Q: How does a small binder grip a modest nonpolar patch flanked by arginines? The target is an MCM winged-helix domain-containing protein from a Candidatus Bathyarchaeota archaeon.

Target sequence: MKKSLEQVGIDLASGKFDIDILMTGKPKSVRDKLQVLISIIVEAEKTVGMIREGALYERLETEYDIQKMEASNLLNQLIKDGMIYSPRPGYFKKT

Starting 64-residue minibinder: NNEQSSFSLPELEGFEPQALELIAEKEAEIAAAGGGPDTAALKRELREYKRNLRRVRRFIAQAQ

Predicted complex (target, then binder):
Amino acid sequence: MKKSLEQVGIDLASGKFDIDILMTGKPKSVRDKLQVLISIIVEAEKTVGMIREGALYERLETEYDIQKMEASNLLNQLIKDGMIYSPRPGYFKKT
Amino acid sequence: NNEQSSFSLPELEGFEPQALELIAEKEAEIAAAGGGPDTAALKRELREYKRNLRRVRRFIAQAQ
């Protein structure tokens, strides 16, 4: 992996985004997709406190053209690396 | 103060029933605990969830 998931989290915390997201609105690389996923979780914390899995998938599919199977894989990667966690079944927060 | 949401109206409208569900579940947890040692922590969480619901409803109103 050219950039660790820890570095991706740092980049998102600092507000940095890949040029592809800014130019197209649709992430293409795994790194960009992980950045989008974390950003949605962080913004949801500011709104509803924690995001339900279904709402996350719906936004990823409709706004970012990320299908549920791929979104699930990305989500599992973030959980495995400790970047996000599930405080209750079916909900997620940033670590 | 100018608080703005990055979520669309349909997304915010989806958040509202989820916030209500979290509140109902926390209320049931408090009732089941019956004044046990964690009741204070549960009540703090309930207050937080109620604040989140009010925030979601405010954003819905602003988006209309």
């Amino acid at each position: 992996m050219k950039k660790s998931l820890e570095q991706v989290g740092i980049d998102l915390a600092s507000g940095k985004f890949d040029i592809d997201i800014l130019m197209t609105g649709k992430p293409k690389s795994v790194r960009d997709k992980l950045q989008v996923l974390i950003s949605i979780i962080v913004e949801a914390e500011k709104t509803v406190g924690m995001i339900r899995e279904g709402a996350l998938y719906e936004r990823l599919e409709t706004e970012y053209d990320i299908q549920k199977m791929e979104a699930s894989n990305l989500l599992n990667q973030l959980i495995k690396d400790g970047m996000i966690y599930s405080p209750r079944p079916g909900y997620f927060k940033k670590t | 103060n100018n608080e703005q949401s990055s979520f669309s109206l349909p997304e915010l409208e989806g958040f509202e029933p989820q916030a209500l569900e979290l509140i109902a579940e926390k209320e049931a947890e408090i009732a089941a605990a019956g004044g046990g040692p964690d009741t204070a922590a549960l009540k703090r969480e309930l207050r937080e969830y109620k604040r989140n619901l009010r925030r979601v409803r405010r954003f819905i109103a602003q988006a209309q």

A: It has to cover the patch while accommodating those charges, here using two helices and a loop. All structures and binding outcomes are computed, with no experimental measurements behind them.

Q: What does mutating the binder's lysine 26 to alanine do?

A: The candidate ranks better and becomes the working design. This first-helix lysine has no steady contact, and alanine only grazes target Arg88. That arginine trades its salt bridge with binder Glu25 for one with Glu45 and hydrogen-bonds to binder Tyr49. Removing a nearby positive charge may help it settle.

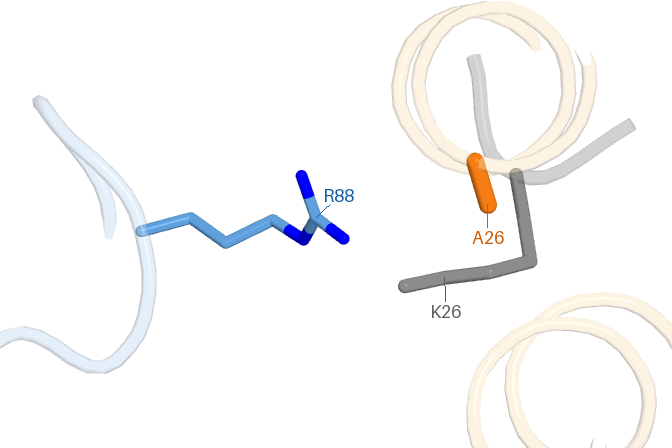
Lysine 26 to alanine, with the old side chain gray, the new one orange and target Arg88 blue. These views use one predicted model apiece and draw its polar contacts as dashes; some don't hold up in repeat predictions, and the text doesn't count them.

Q: What about leucine 22 to phenylalanine, threonine 39 to serine, glutamate 48 to lysine and tyrosine 49 to leucine?

A: Predicted binding is far weaker, with no reliable pose. In the working design, Leu22 and Tyr49 cover target Met50, and Glu48 pairs with target Lys93. Disturbed packing or charge reversal could be responsible.

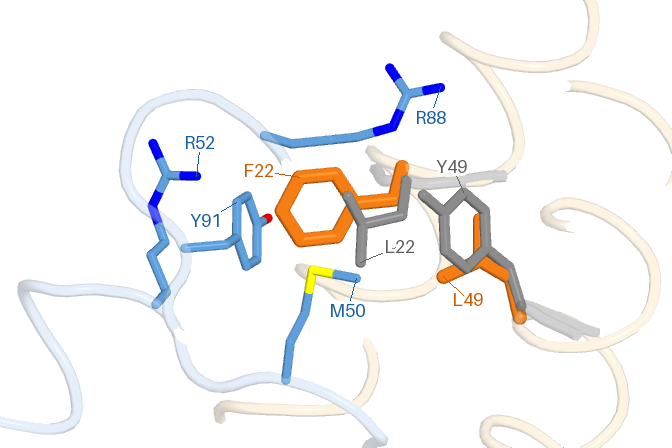
Leucine 22 to phenylalanine and tyrosine 49 to leucine, overlaid on the earlier pose near target Met50.

Q: And phenylalanine 7 to tyrosine, glutamine 18 to arginine, alanine 19 to leucine and glutamate 21 to histidine?

A: This ranks far worse and cannot be placed confidently. Binder Gln18 and Glu21 normally engage target Arg52, so adding a positive charge while removing a negative one may contribute.

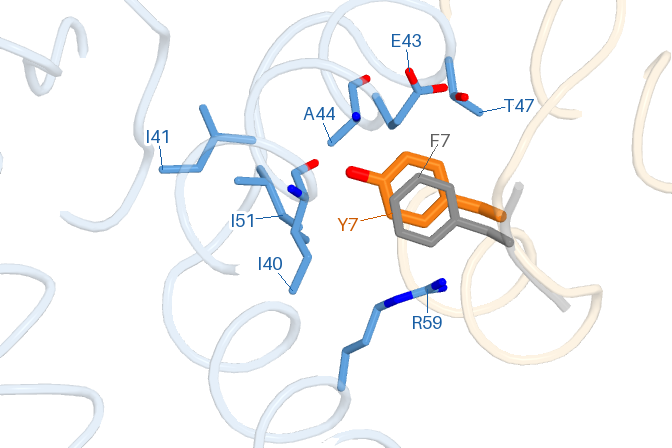
Phenylalanine 7 to tyrosine, overlaid on the earlier pose near target Glu43, Ala44 and Arg59.

Q: Phenylalanine 7 to arginine, glutamate 21 to serine, arginine 55 to alanine and phenylalanine 59 to leucine?

A: Together they are predicted to impair binding greatly, leaving the pose uncertain. They remove two contacting rings, a salt bridge to target Arg52 and hydrogen bonds to the backbone of target Lys46 and Thr47. The effects cannot be separated.

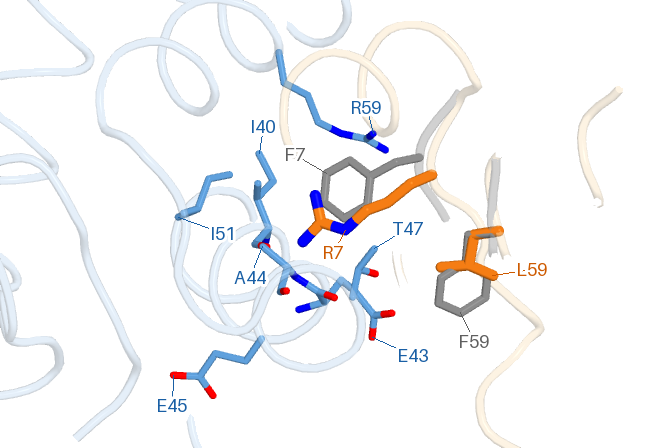
Phenylalanine 7 to arginine and phenylalanine 59 to leucine, overlaid on the earlier pose near target Thr47 and Arg59.

Q: How does arginine 44 to alanine fare?

A: It ranks about the same and is not kept. Neither side chain makes steady target contact from this second-helix position.

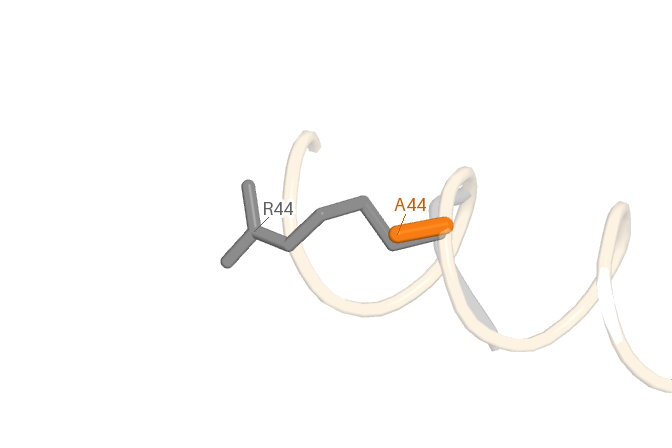
Arginine 44 to alanine, with no target residue close enough to draw.

Q: And proline 17 to aspartate?

A: Predicted binding is stronger, and the mutation joins the working design. Neither residue steadily touches the target, but neighboring Gln18 gains a hydrogen bond to target Met50's backbone and packing against target Tyr91. Binder Glu25 regains its salt bridge, while Glu21 loses its hydrogen bond to Tyr91. Replacing proline may let the first helix adjust.

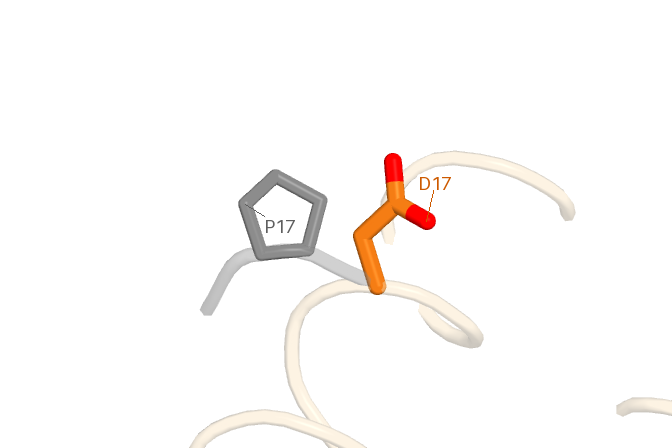
Proline 17 to aspartate, with no target residue in drawing range.

Q: Glycine 36 to serine?

A: The ranking is essentially unchanged, so glycine stays. This loop position has no steady contact either way, although binder Phe7 picks up packing against target Ile40.

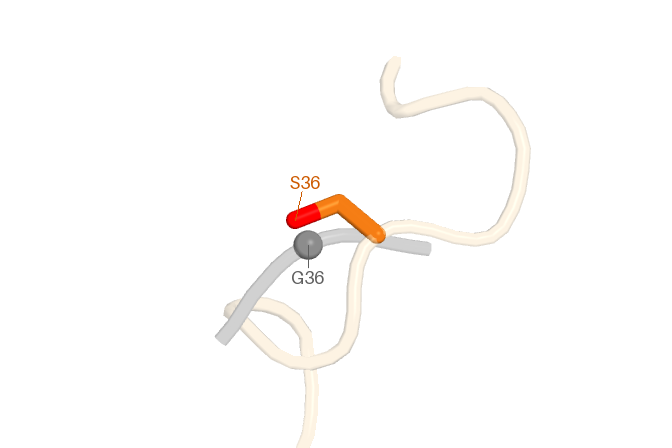
Glycine 36 to serine, with the old binder overlaid on the new pose and no target residue nearby.

Q: What happens with glutamine 18 to glutamate?

A: The candidate is predicted to bind far more weakly, without a dependable pose. Glutamine hydrogen-bonds to the backbone of target Met50 and Arg52. Glutamate has a similar shape but is charged and lacks the amide's donor, which probably explains the loss.

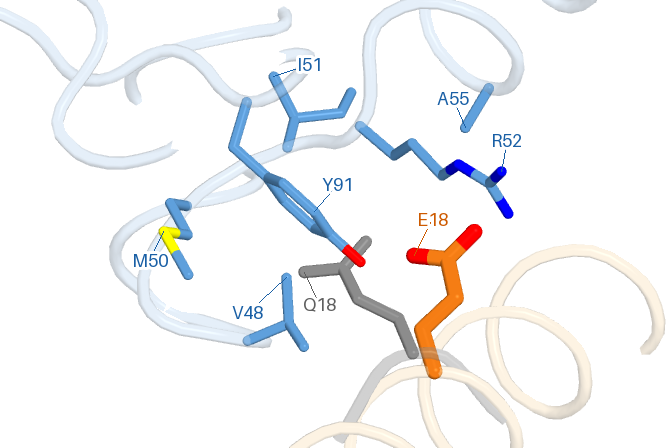
Glutamine 18 to glutamate beside target Met50, Arg52 and Tyr91.

Q: Serine 6 to aspartate, glutamine 18 to asparagine, asparagine 52 to threonine and valine 56 to isoleucine?

A: That ranks far worse, and its placement is unresolved. Shorter side chains at binder positions 18 and 52 may fail to reach the backbone of target Met50 and Val48, respectively, though neither mutation is isolated.

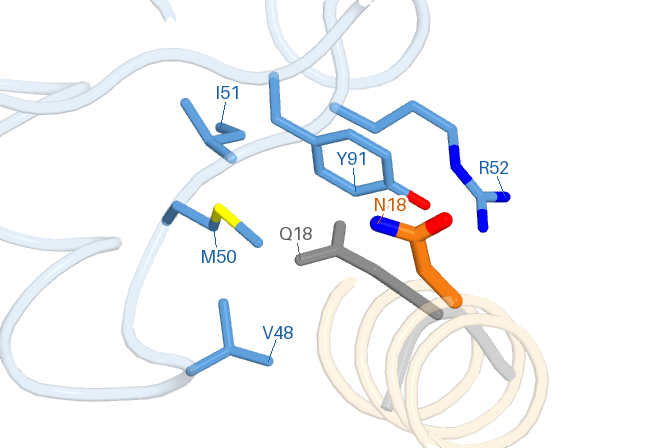
Glutamine 18 to asparagine, overlaid on the earlier pose near target Met50 and Arg52.

Q: Phenylalanine 59 to tyrosine?

A: Predicted binding holds about level, and the working design stands. Either ring rests against target Thr47 from the second helix, and the hydroxyl adds no evident contact.

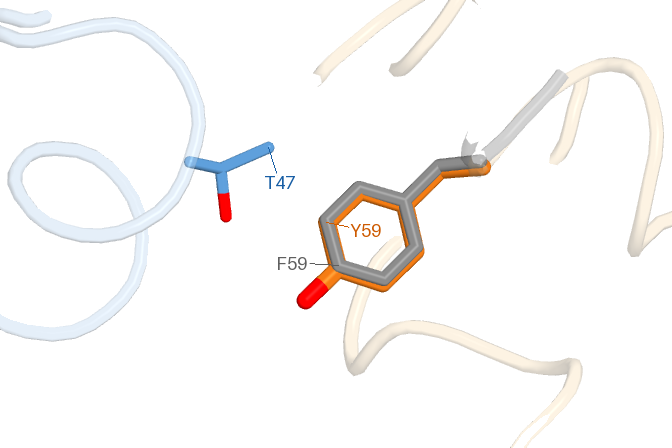
Phenylalanine 59 to tyrosine beside target Thr47.

Q: What about phenylalanine 7 to asparagine?

A: It ranks far worse, and no convincing complex emerges. The ring reaches from the binder's loop to target Glu43, Ala44 and Arg59. A small polar amide probably cannot cover that surface.

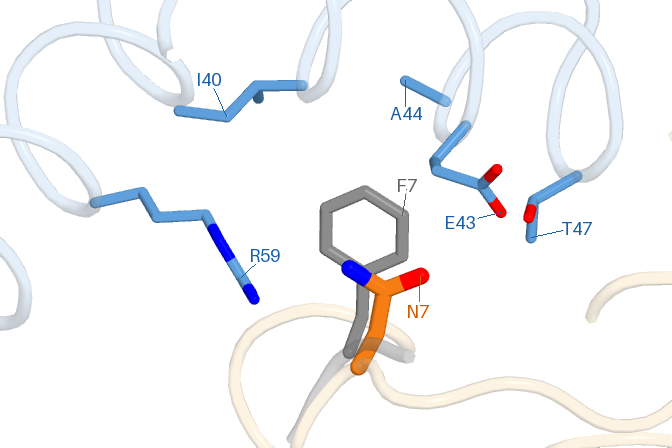
Phenylalanine 7 to asparagine, overlaid on the earlier pose near target Glu43, Ala44 and Arg59.

Q: And phenylalanine 7 to tyrosine alone?

A: This too is predicted to impair binding severely, with no trustworthy pose. An aromatic ring is apparently not enough: the added hydroxyl may lack room or a partner.

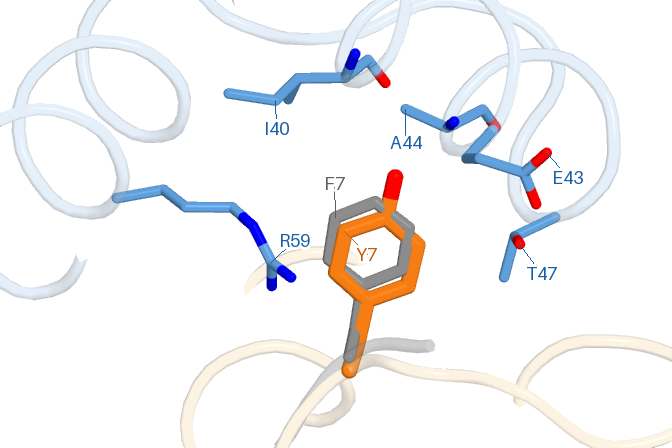
Phenylalanine 7 to tyrosine, overlaid on the earlier pose near target Ile40, Ala44 and Arg59.

Q: Phenylalanine 7 to leucine, aspartate 17 to serine, glutamate 25 to asparagine and glutamate 48 to tyrosine?

A: Predicted binding is much weaker and the geometry uncertain. Leucine lacks phenylalanine's flat face, and asparagine cannot keep the salt bridge to target Arg88. Either could matter, as could the other mutations.

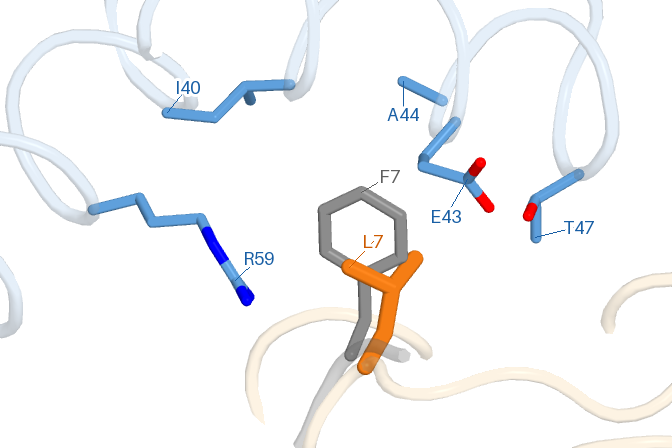
Phenylalanine 7 to leucine, overlaid on the earlier pose near target Glu43, Ala44 and Arg59.

Q: Glutamate 11 to methionine, phenylalanine 15 to histidine, glutamine 18 to asparagine and phenylalanine 59 to leucine?

A: The candidate ranks far worse and has no reliable placement. Possible causes include losing binder Glu11's salt bridge to target Arg59, shortening binder Gln18, and putting a polar ring where Phe15 covers target Thr47, Val48 and Ile51.

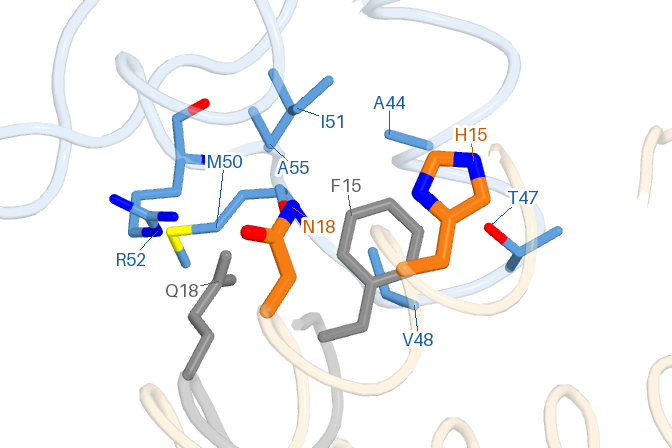
Glutamine 18 to asparagine and phenylalanine 15 to histidine beside target Val48, Ile51 and Arg52.

Q: Glycine 36 to serine, tyrosine 49 to phenylalanine, phenylalanine 59 to tyrosine and alanine 61 to arginine?

A: This is predicted to bind more tightly, and all four enter the working design. On the second helix, Phe49 still covers target Met50 and packs against target Arg88 instead of hydrogen-bonding to it. Binder Tyr59 stays against target Thr47, while Ser36 and Arg61 make no steady contact. The mutations at 36 and 59 are neutral individually, which points toward 49, 61 or a combined effect.

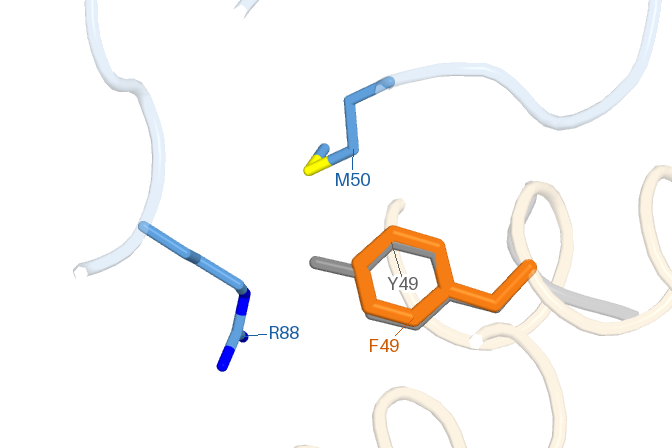
Tyrosine 49 to phenylalanine beside target Met50 and Arg88.

Q: Phenylalanine 7 to arginine, phenylalanine 15 to tyrosine, glutamate 45 to methionine and asparagine 52 to phenylalanine?

A: These rank far worse, leaving the pose in doubt. Two packing residues become more polar, and the side chains bonding to target Arg88 and Val48's backbone disappear. Any of these might contribute.

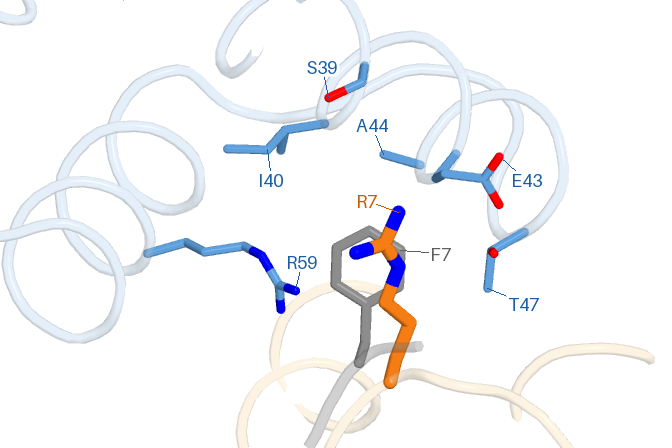
Phenylalanine 7 to arginine, overlaid on the earlier pose near target Glu43, Ala44 and Arg59.

Q: How about glutamate 45 to proline?

A: Predicted binding is far weaker, with no credible pose. Proline removes a salt bridge to target Arg88 and may also distort the second helix, so charge need not be the whole explanation.

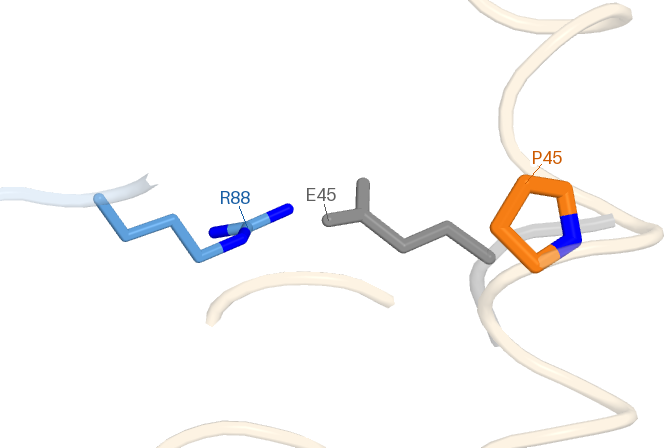
Glutamate 45 to proline, overlaid on the earlier pose near target Arg88.

Q: And glutamate 11 to aspartate?

A: It ranks worse and is dropped. The shorter first-helix acid keeps its salt bridge to target Arg59 but loses packing there and lies near target Glu63, a like charge. Binder Ser6 also loses its backbone hydrogen bond to Arg59. These costs seemingly outweigh Phe15's new contact with target Ala44.

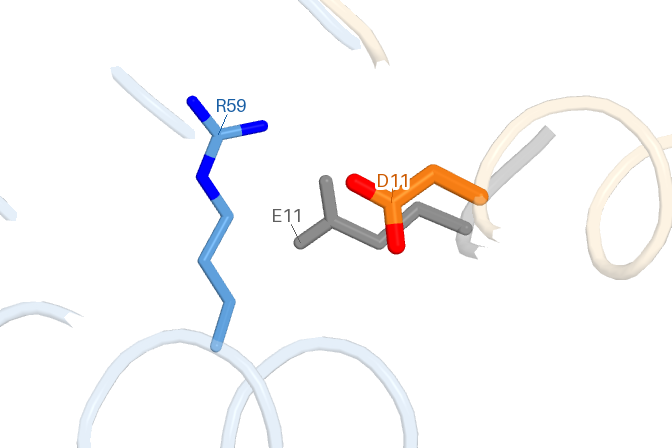
Glutamate 11 to aspartate beside target Arg59.

Q: Which design ranks best overall?

A: The one combining lysine 26 to alanine, proline 17 to aspartate, glycine 36 to serine, tyrosine 49 to phenylalanine, phenylalanine 59 to tyrosine and alanine 61 to arginine. It ranks far better than the start, with a confidently predicted interface.

Its sequence: NNEQSSFSLPELEGFEDQALELIAEAEAEIAAAGGSPDTAALKRELREFKRNLRRVRRYIRQAQ

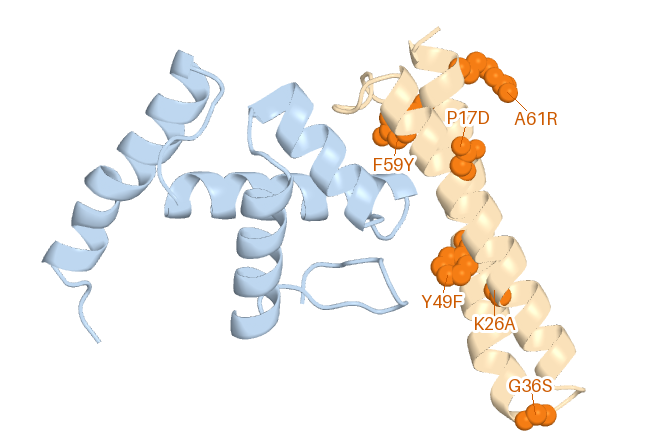
The final complex, with the target pale blue, the binder pale orange and side chains that differ from the start as orange spheres.

Q: What does this target want from a binder?

A: The predictions favor nonpolar cover: binder Phe7 against target Ala44 and its surroundings, Phe15 and Val56 over target Thr47 and Val48, and Leu22 and Phe49 on target Met50. Binder position 59 accepts phenylalanine or tyrosine.

They also favor hydrogen bonds from binder Gln18, Asn52 and Arg55 to the target's backbone, and binder acids facing its arginines: Glu11 for Arg59, Glu21 for Arg52, and Glu25, Glu29 and Glu45 for Arg88. Many of these roles rest on modelled contacts or combined mutations.

Single mutations give the clearest predicted warnings for the binder: avoid asparagine or tyrosine at 7, glutamate at 18, aspartate at 11, lysine at 26, and proline at helical positions 17 and 45.